# Fitting a nanobody to CsgC

How does one binder suit a surface where greasy side chains, charges of both signs and exposed backbone lie close together? That is the problem posed by this patch of strands and loops on CsgC, a curli assembly protein from Burkholderiales.

The target sequence: MVADVPLQVWLETNANAHPSIVVPYVQSTEEKQIHYELRATNKGHAGTSEVSQSGTISIPAKTPTALSKMSLSTTQDSRCQIDLTLTESGMPANTYHFDCPR

The starting nanobody: QVQLVESGGGMVQPGGSLRLSCAASGFTGDYLAASWVRRAPGKGPEWVSYIFEFEGTIIYADSVKGRFTISRDNAKNTLYLQMNSLKPEDTALYYCARQEYVSGKIEFYWGQGTQVTVSS

In silico complex, binder last:
Amino acid sequence: MVADVPLQVWLETNANAHPSIVVPYVQSTEEKQIHYELRATNKGHAGTSEVSQSGTISIPAKTPTALSKMSLSTTQDSRCQIDLTLTESGMPANTYHFDCPR
Amino acid sequence: QVQLVESGGGMVQPGGSLRLSCAASGFTGDYLAASWVRRAPGKGPEWVSYIFEFEGTIIYADSVKGRFTISRDNAKNTLYLQMNSLKPEDTALYYCARQEYVSGKIEFYWGQGTQVTVSS
Repeated sequence: MVADVPLQVWLETNANAHPSIVVPYVQSTEEKQIHYELRATNKGHAGTSEVSQSGTISIPAKTPTALSKMSLSTTQDSRCQIDLTLTESGMPANTYHFDCPR
Repeated sequence: QVQLVESGGGMVQPGGSLRLSCAASGFTGDYLAASWVRRAPGKGPEWVSYIFEFEGTIIYADSVKGRFTISRDNAKNTLYLQMNSLKPEDTALYYCARQEYVSGKIEFYWGQGTQVTVSS
């Protein structure tokens, strides 16, 4: 069994958009099919809100690839976090944590 | 329908320059990113440069940094790659690629490619 090569994962954001926009990207050395779950949680004084998106996408080798596009509404005093969970067939899921755009 | 059409390839001597163009038409989604990708003989795809929609962030592969410049003309819906100081190892089929968000999904589009040959 060949050890998996880690994915490179990052976010592109536009905090100046209203609502704010988040686009997660991945890059793999080999072509892969992945399942993603993108979850944003916003905890404020008025309560907690959550937005999630999921899907399956084929990642071309060595090509930065967008996974989805998420719109976020945040307030100045809320706690906001983004969790991206990536799953390859037959492999354990990996979860990546990001701060929300401000 | 949607189209990406590359042009500007050709044969050039080492040290020469070429400018590639990629004309986009028929797209109706939200533009997210565009890139140039090349496939050299006997090799898999190698991304060359990437330009993002939002902040206009530009990324280059180390092998072309300082020699190649990506740019985009939104009014003409055209992506460019200025290639200077060309080397034999730049010989490849060059594709443009475009990512859009359409109806809740990421759509990935490729052109047919334009050949660049750098030979002494």

All structures and binding effects here are computed, and only experiments could confirm them. Each design is made from the best so far, called the parent, and compared with it. Numbering runs sequentially along each chain and follows no antibody scheme. Every swap is in the binder, whose binding loops are CDR1, CDR2 and CDR3.

## Gln99 to Glu

Gln99, in CDR3, hydrogen bonds to the target backbone at Pro64 and Ala66 and touches Thr65. Does a swap to Glu undermine what the parent does well?

Yes, predicted binding weakens, and no reliable bound arrangement emerges. Glutamate lacks the amide's hydrogen bond donor, which that backbone may need.

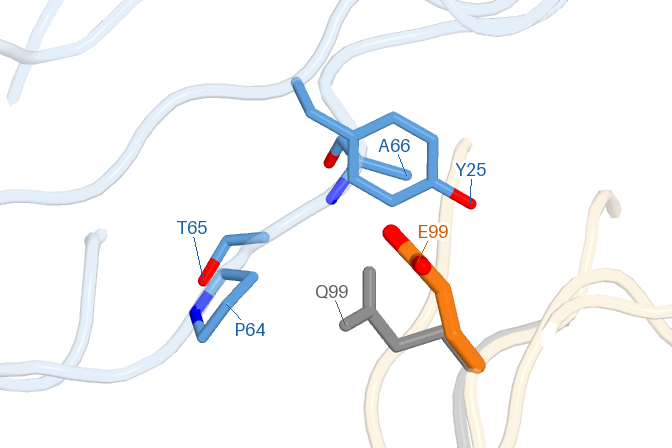
Gln99 to Glu, laid onto the parent's pose near target Pro64 and Ala66, with the old side chain gray, the new one orange and target residues blue. These views use one predicted model apiece and draw its polar contacts as dashes; the description keeps to bonds found in a majority of the models.

## Gln99 to Tyr

How does the interaction change if the same backbone-binding glutamine becomes Tyr?

It is predicted to diminish, again with the binder's placement uncertain. A bulky ring probably cannot reproduce the amide's bonding geometry.

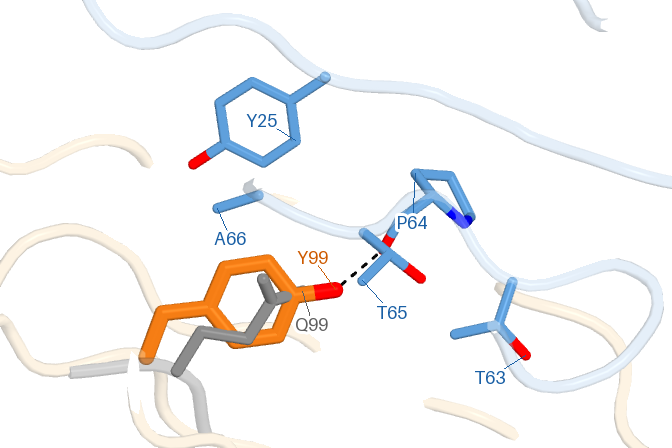
Gln99 to Tyr, with target Tyr25, Pro64 and Ala66.

## Gln99 to Leu and Tyr101 to Ile

Tyr101, also in CDR3, rests against target Lys69. What is the verdict on making it Ile while Gln99 becomes Leu?

Unfavorable: weaker computed binding, with no dependable pose. Leucine cannot supply glutamine's hydrogen bonds, though either swap could be responsible. The starting design remains the parent.

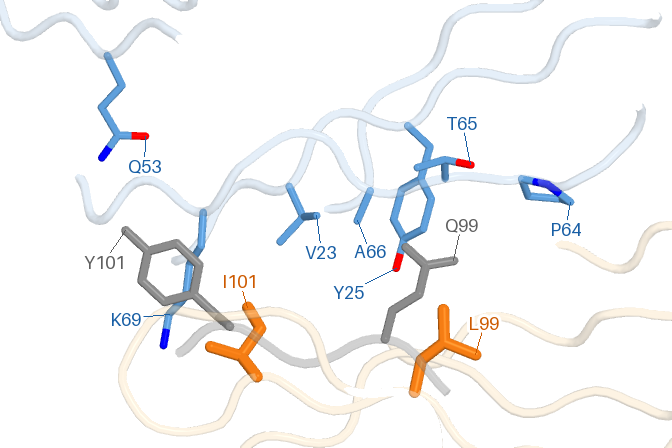
Gln99 to Leu and Tyr101 to Ile, with target Pro64, Ala66 and Lys69.

## Glu55 to Ser and Thr57 to Arg

In CDR2, Glu55 grazes target Thr13, and Thr57 just reaches target Glu12. Is replacing them with Ser and Arg favorable or unfavorable?

Strongly favorable, by prediction, and this design becomes the parent. Ser55 hydrogen bonds to target Glu12 and nestles against it, while Arg57 forms a salt bridge with it. Removing a nearby acid and supplying two partners plausibly suits that carboxylate, but the swaps' shares cannot be separated.

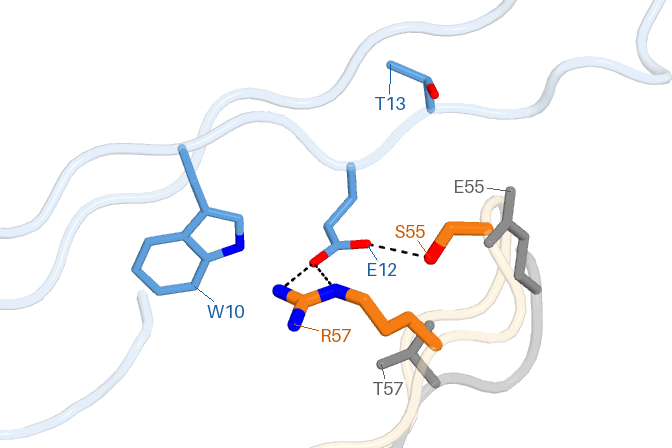
Glu55 to Ser and Thr57 to Arg, with target Trp10, Glu12 and Thr13.

## Asp30 to Tyr, Phe52 to Leu and Gln99 to Tyr

Asp30 in CDR1 makes a salt bridge to target Lys69, Phe52 in CDR2 lies against target Glu12 and Tyr25, and Gln99 holds the target backbone. Is there any benefit from Tyr, Leu and Tyr in their places?

None; the combination is a predicted liability. Tyr30 touches target Ile21 and Lys69, and Leu52 keeps the old partners, but Tyr99 finds no lasting contact. The lost polar bonds are a likely cost.

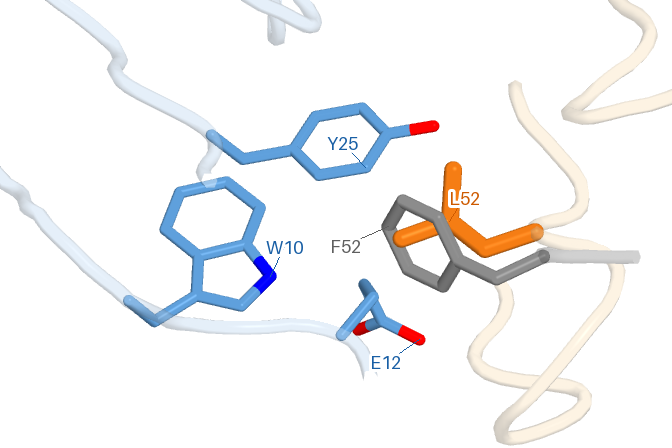
Phe52 to Leu, with target Trp10, Glu12 and Tyr25.

## Ser55 to Arg

Ser55 hydrogen bonds to target Glu12. Does a second arginine near that acid undermine the parent?

Yes, modelled binding falls. Arg55 only brushes target Thr13 and makes no salt bridge. A short side chain seems better placed to meet Glu12 from here.

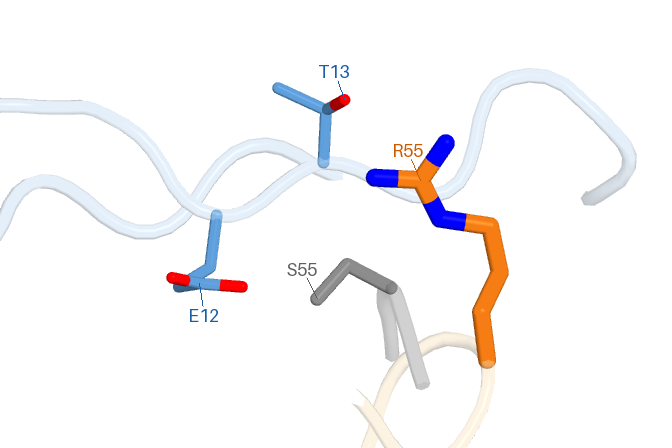
Ser55 to Arg, with target Glu12 and Thr13.

## Phe52 to Asn and Tyr101 to Asp

Phe52 contacts target Glu12 and Tyr25, and Tyr101 contacts target Ser68 and Lys69. How does trading these rings for Asn and Asp alter the interaction?

Its predicted strength hardly moves, so the parent stays. Asn52 hydrogen bonds to target Tyr25 and Asp101 forms a salt bridge with target Lys69, while binder Tyr50 loses its bond to the target backbone. Gains and losses may cancel.

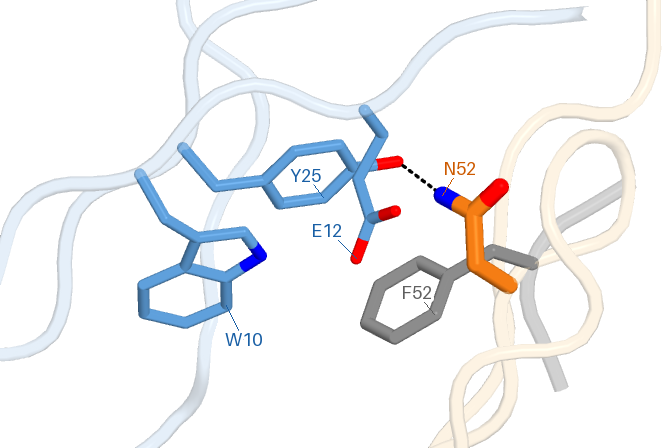
Phe52 to Asn, with target Trp10, Glu12 and Tyr25.

## Phe54 to Tyr

Phe54, in CDR2, sits against target Ile21, Val23 and Lys69. What is the verdict on adding a hydroxyl to make Tyr?

Favorable: stronger predicted binding, and a new parent. Tyr54 touches target Asn14, Ile21 and Lys69 and hydrogen bonds to the lysine, while binder Tyr101 gains a bond to target Gln53. A ring with a polar tip appears to suit this border between greasy and charged surface.

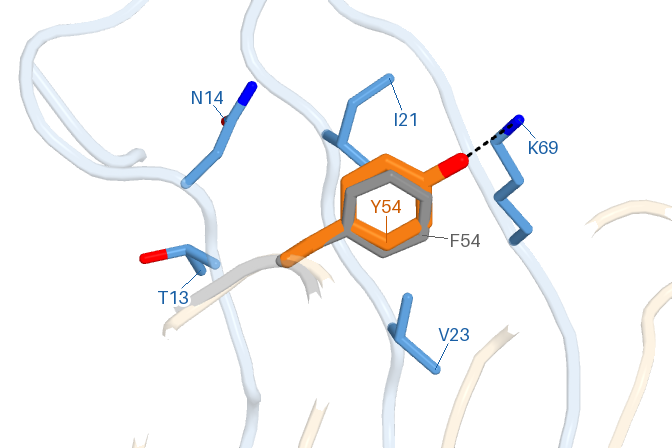
Phe54 to Tyr, with target Asn14, Ile21, Val23 and Lys69.

## Ile106 to Val

Ile106, in CDR3, lies against target Ile57, Ala66, Leu67 and Ser68. Is trimming it to Val favorable or unfavorable?

Neither; it is computed to be neutral, and the parent stands. Val106 keeps all those partners but Ser68, which apparently suffices. Binder Leu32 also shifts from target Val23 to Lys69.

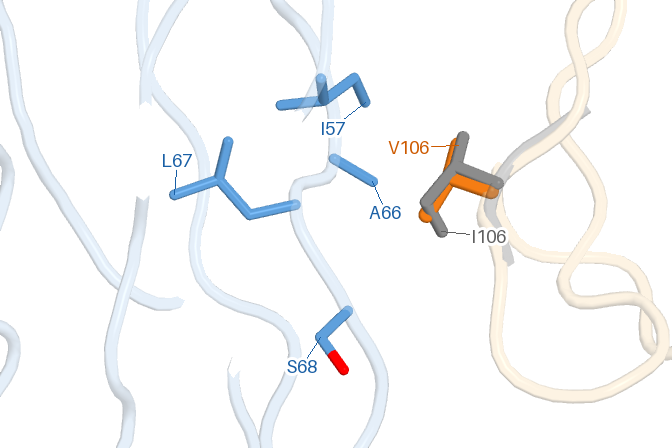
Ile106 to Val, with target Ile57, Ala66, Leu67 and Ser68.

## Tyr54 to Leu, Ser55 to Glu and Tyr101 to Phe

Tyr54, Ser55 and Tyr101 hydrogen bond to target Lys69, Glu12 and Gln53, respectively. Do Leu, Glu and Phe offer any benefit?

No, they are expected to hurt binding. All three bonds disappear, although Glu55 finds the backbone of target Ala15. Those losses, or the return of an acid near target Glu12, could explain the decline.

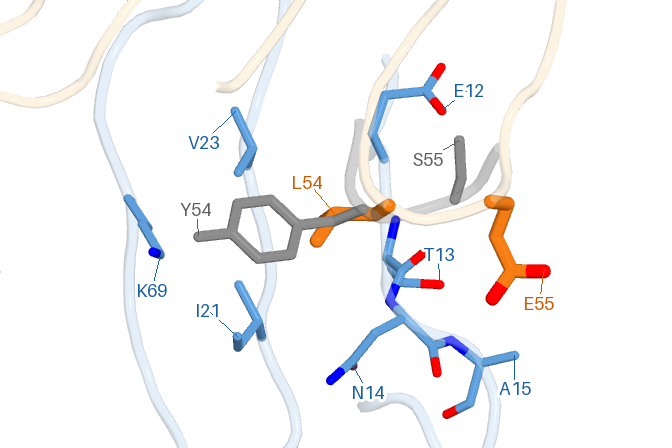
Tyr54 to Leu and Ser55 to Glu, with target Glu12, Asn14, Ala15 and Ile21.

## Asp30 to Asn

Asp30 pairs its charge with target Lys69. Does uncharged Asn undermine the parent?

No, it keeps pace in the prediction, though it is not carried forward. Asn30 scarcely reaches the lysine, suggesting that the salt bridge adds little, perhaps because water competes for both charges.

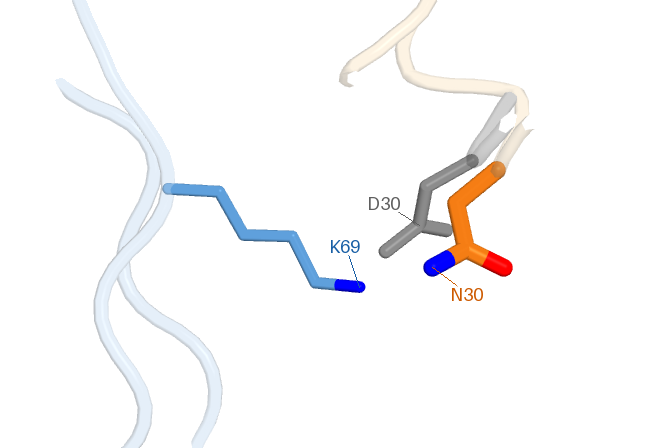
Asp30 to Asn, with target Lys69.

## Leu32 to Ile

Leu32, in CDR1, leans on target Val23. How does its isomer Ile alter the interaction?

The modelled interaction weakens. Ile32 touches target Lys69 instead, and binder Tyr54 picks up Val23. Leu32 makes a similar shift harmlessly in the Val106 design, so contacts alone do not explain this result.

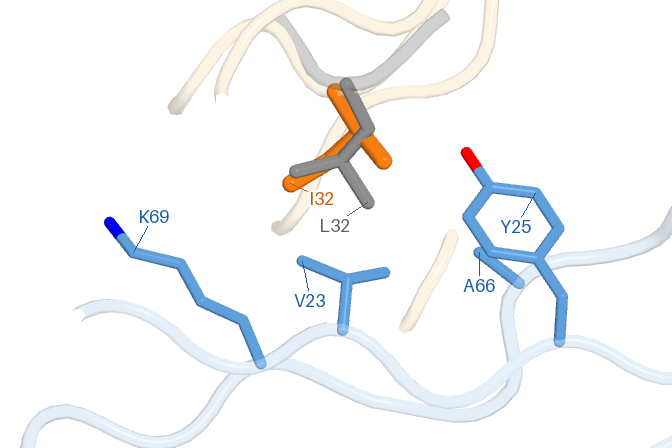
Leu32 to Ile, with target Val23, Tyr25 and Lys69.

## Leu32 to Lys

What is the verdict if that same leucine beside target Val23 becomes Lys?

Very unfavorable: far weaker predicted binding. Lys32 holds no stable contact, and binder Tyr101 loses its bond to target Gln53. A positive charge is probably unwelcome near the target's nonpolar Val23 and positive Lys69.

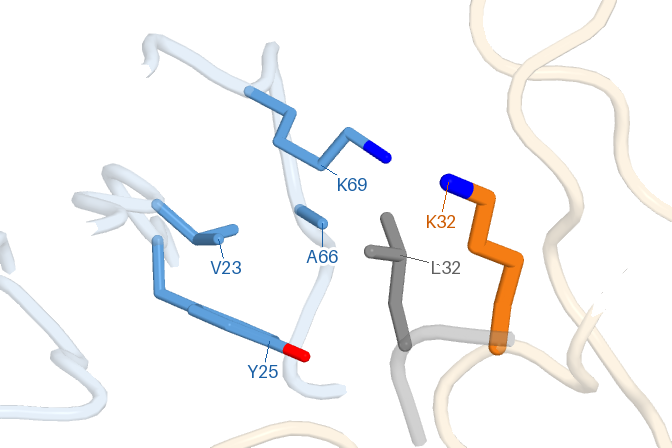
Leu32 to Lys, with target Val23, Tyr25 and Lys69.

## Gly29 to Phe and Ile106 to Val

Gly29, in CDR1, has no regular partner, while Ile106 meets target Ile57 and Ala66 through Ser68. Is the pair of swaps to Phe and Val favorable or unfavorable?

Neither, by prediction, and the parent is kept. Phe29 does not engage the target, and Val106 retains target Ala66 and Leu67, which may be the contacts that matter there.

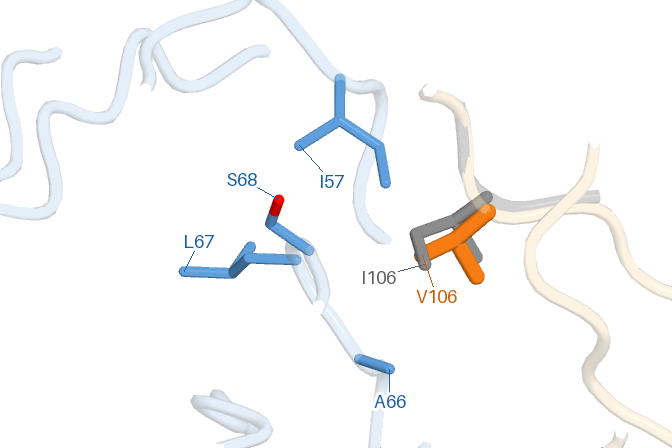
Ile106 to Val, with target Ile57, Ala66, Leu67 and Ser68.

## Ala33 to Leu, Ser55 to Glu and Tyr101 to Ile

Ala33 in CDR1 skims target Tyr25, while Ser55 and Tyr101 bond to target Glu12 and Gln53. Is anything gained from Leu, Glu and Ile?

No, computed binding drops sharply. Leu33 reaches target Tyr25 and Pro64, but Glu55 disengages, Ile101 keeps only target Lys69, and binder Tyr50 loses its backbone bond. The added packing seemingly cannot repay the lost hydrogen bonds, though no single swap can be blamed.

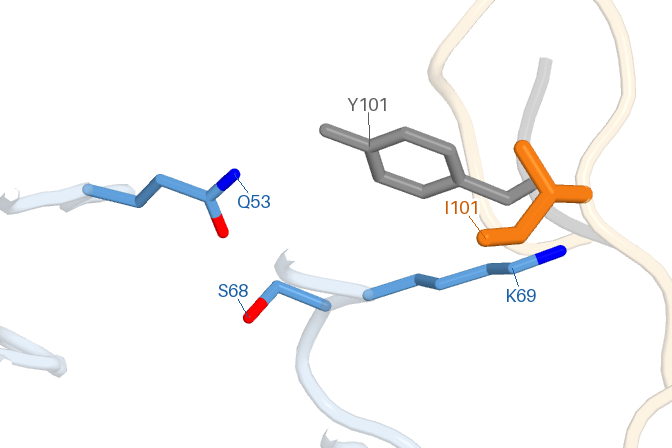
Tyr101 to Ile, with target Gln53, Ser68 and Lys69.

## Tyr50 to Val, Ser55 to Ile and Gln99 to Asn

Tyr50 in CDR2 bonds to the target backbone at Pro64, Gln99 does so at Pro64 and Ala66, and Ser55 holds target Glu12. Do Val50, Ile55 and Asn99 undermine this network?

Yes, and the predicted damage is large. Val50 and Ile55 make only glancing contact, and the shorter Asn99 bonds to target Ala66 alone. Binder Tyr54 also lets go of target Lys69. Losing several anchors together is the likely cause.

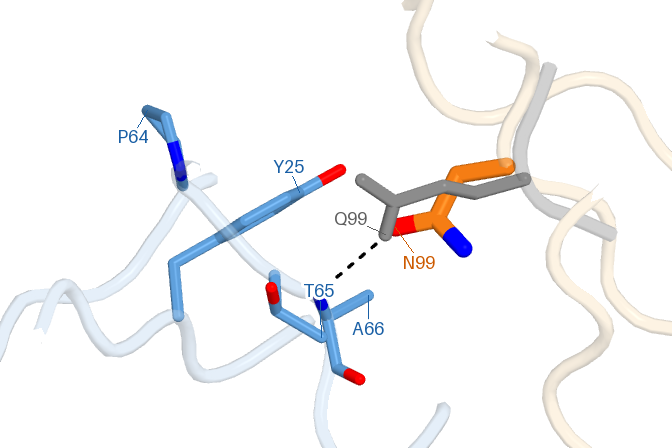
Gln99 to Asn, with target Pro64, Thr65 and Ala66.

## Tyr31 to Pro, Glu100 to Asp and Ile106 to Val

Neither Tyr31 in CDR1 nor Glu100 in CDR3 consistently touches the target, while Ile106 still covers the patch around target Leu67. How do Pro, Asp and Val alter the interaction?

They enhance it in the prediction, and all three are kept. Pro31 and Asp100 also lack steady partners, and Val106 touches target Ala66 and Leu67. Elsewhere, the backbone of binder Leu32 gains a hydrogen bond to target Tyr25 and Phe52 reaches target Trp10, although Tyr101 loses its bond to target Gln53. Since Val106 alone is neutral, the gain may come from loop reshaping by Pro31, Asp100 or the combination.

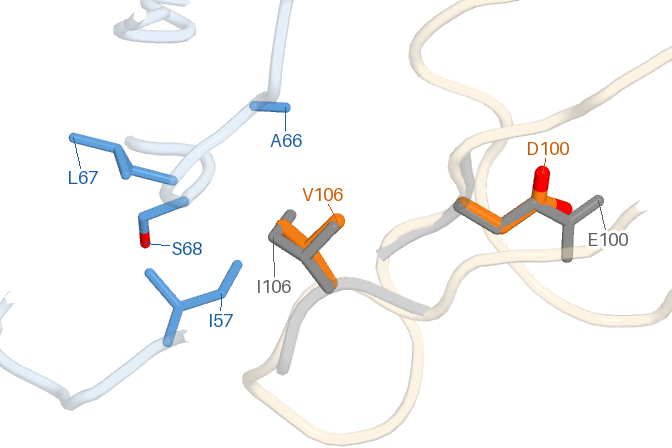
Ile106 to Val and Glu100 to Asp, with target Ile57, Ala66, Leu67 and Ser68.

## What CsgC wants from a binder

That last design is the best overall, with a confidently modelled interface and far stronger predicted binding than the start. Its new residues are Pro31, Tyr54, Ser55, Arg57, Asp100 and Val106.

Its sequence: QVQLVESGGGMVQPGGSLRLSCAASGFTGDPLAASWVRRAPGKGPEWVSYIFEYSGRIIYADSVKGRFTISRDNAKNTLYLQMNSLKPEDTALYYCARQDYVSGKVEFYWGQGTQVTVSS

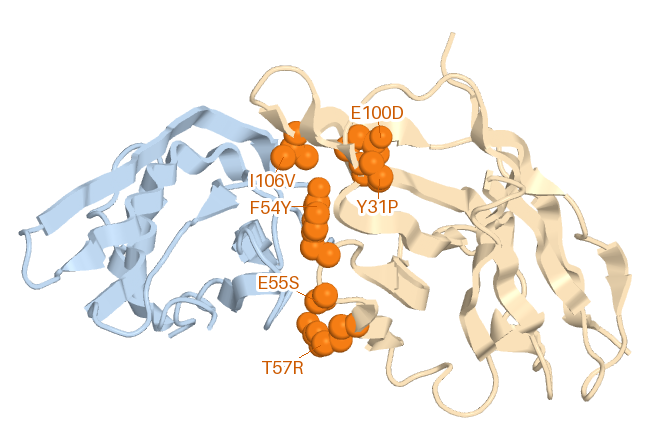
The whole final complex, with the target pale blue, the binder pale orange and side chains that differ from the start as orange spheres.

The predictions favor well-placed polar partners: Ser55 and Arg57 for target Glu12, Tyr54 spanning target Ile21 and Lys69, and Gln99 with Tyr50 for the target backbone around Pro64. They also favor leucine at binder position 32, beside target Val23. Binder Trp47 and Phe108 cover the target loop from Pro60 to Thr65, though neither is tested by a swap.

There is latitude elsewhere in the binder. Position 106 accepts Ile or Val, position 30 accepts Asp or Asn, and the rings at 52 and 101 can give way together to Asn and Asp. Loop residues outside the interface also deserve attention.

The predictions argue against Ile and especially Lys at 32, and against Arg at 55, where Glu and Ile also appear only in poorer designs. They likewise disfavor replacing Gln99, since every design that does so is expected to bind more weakly.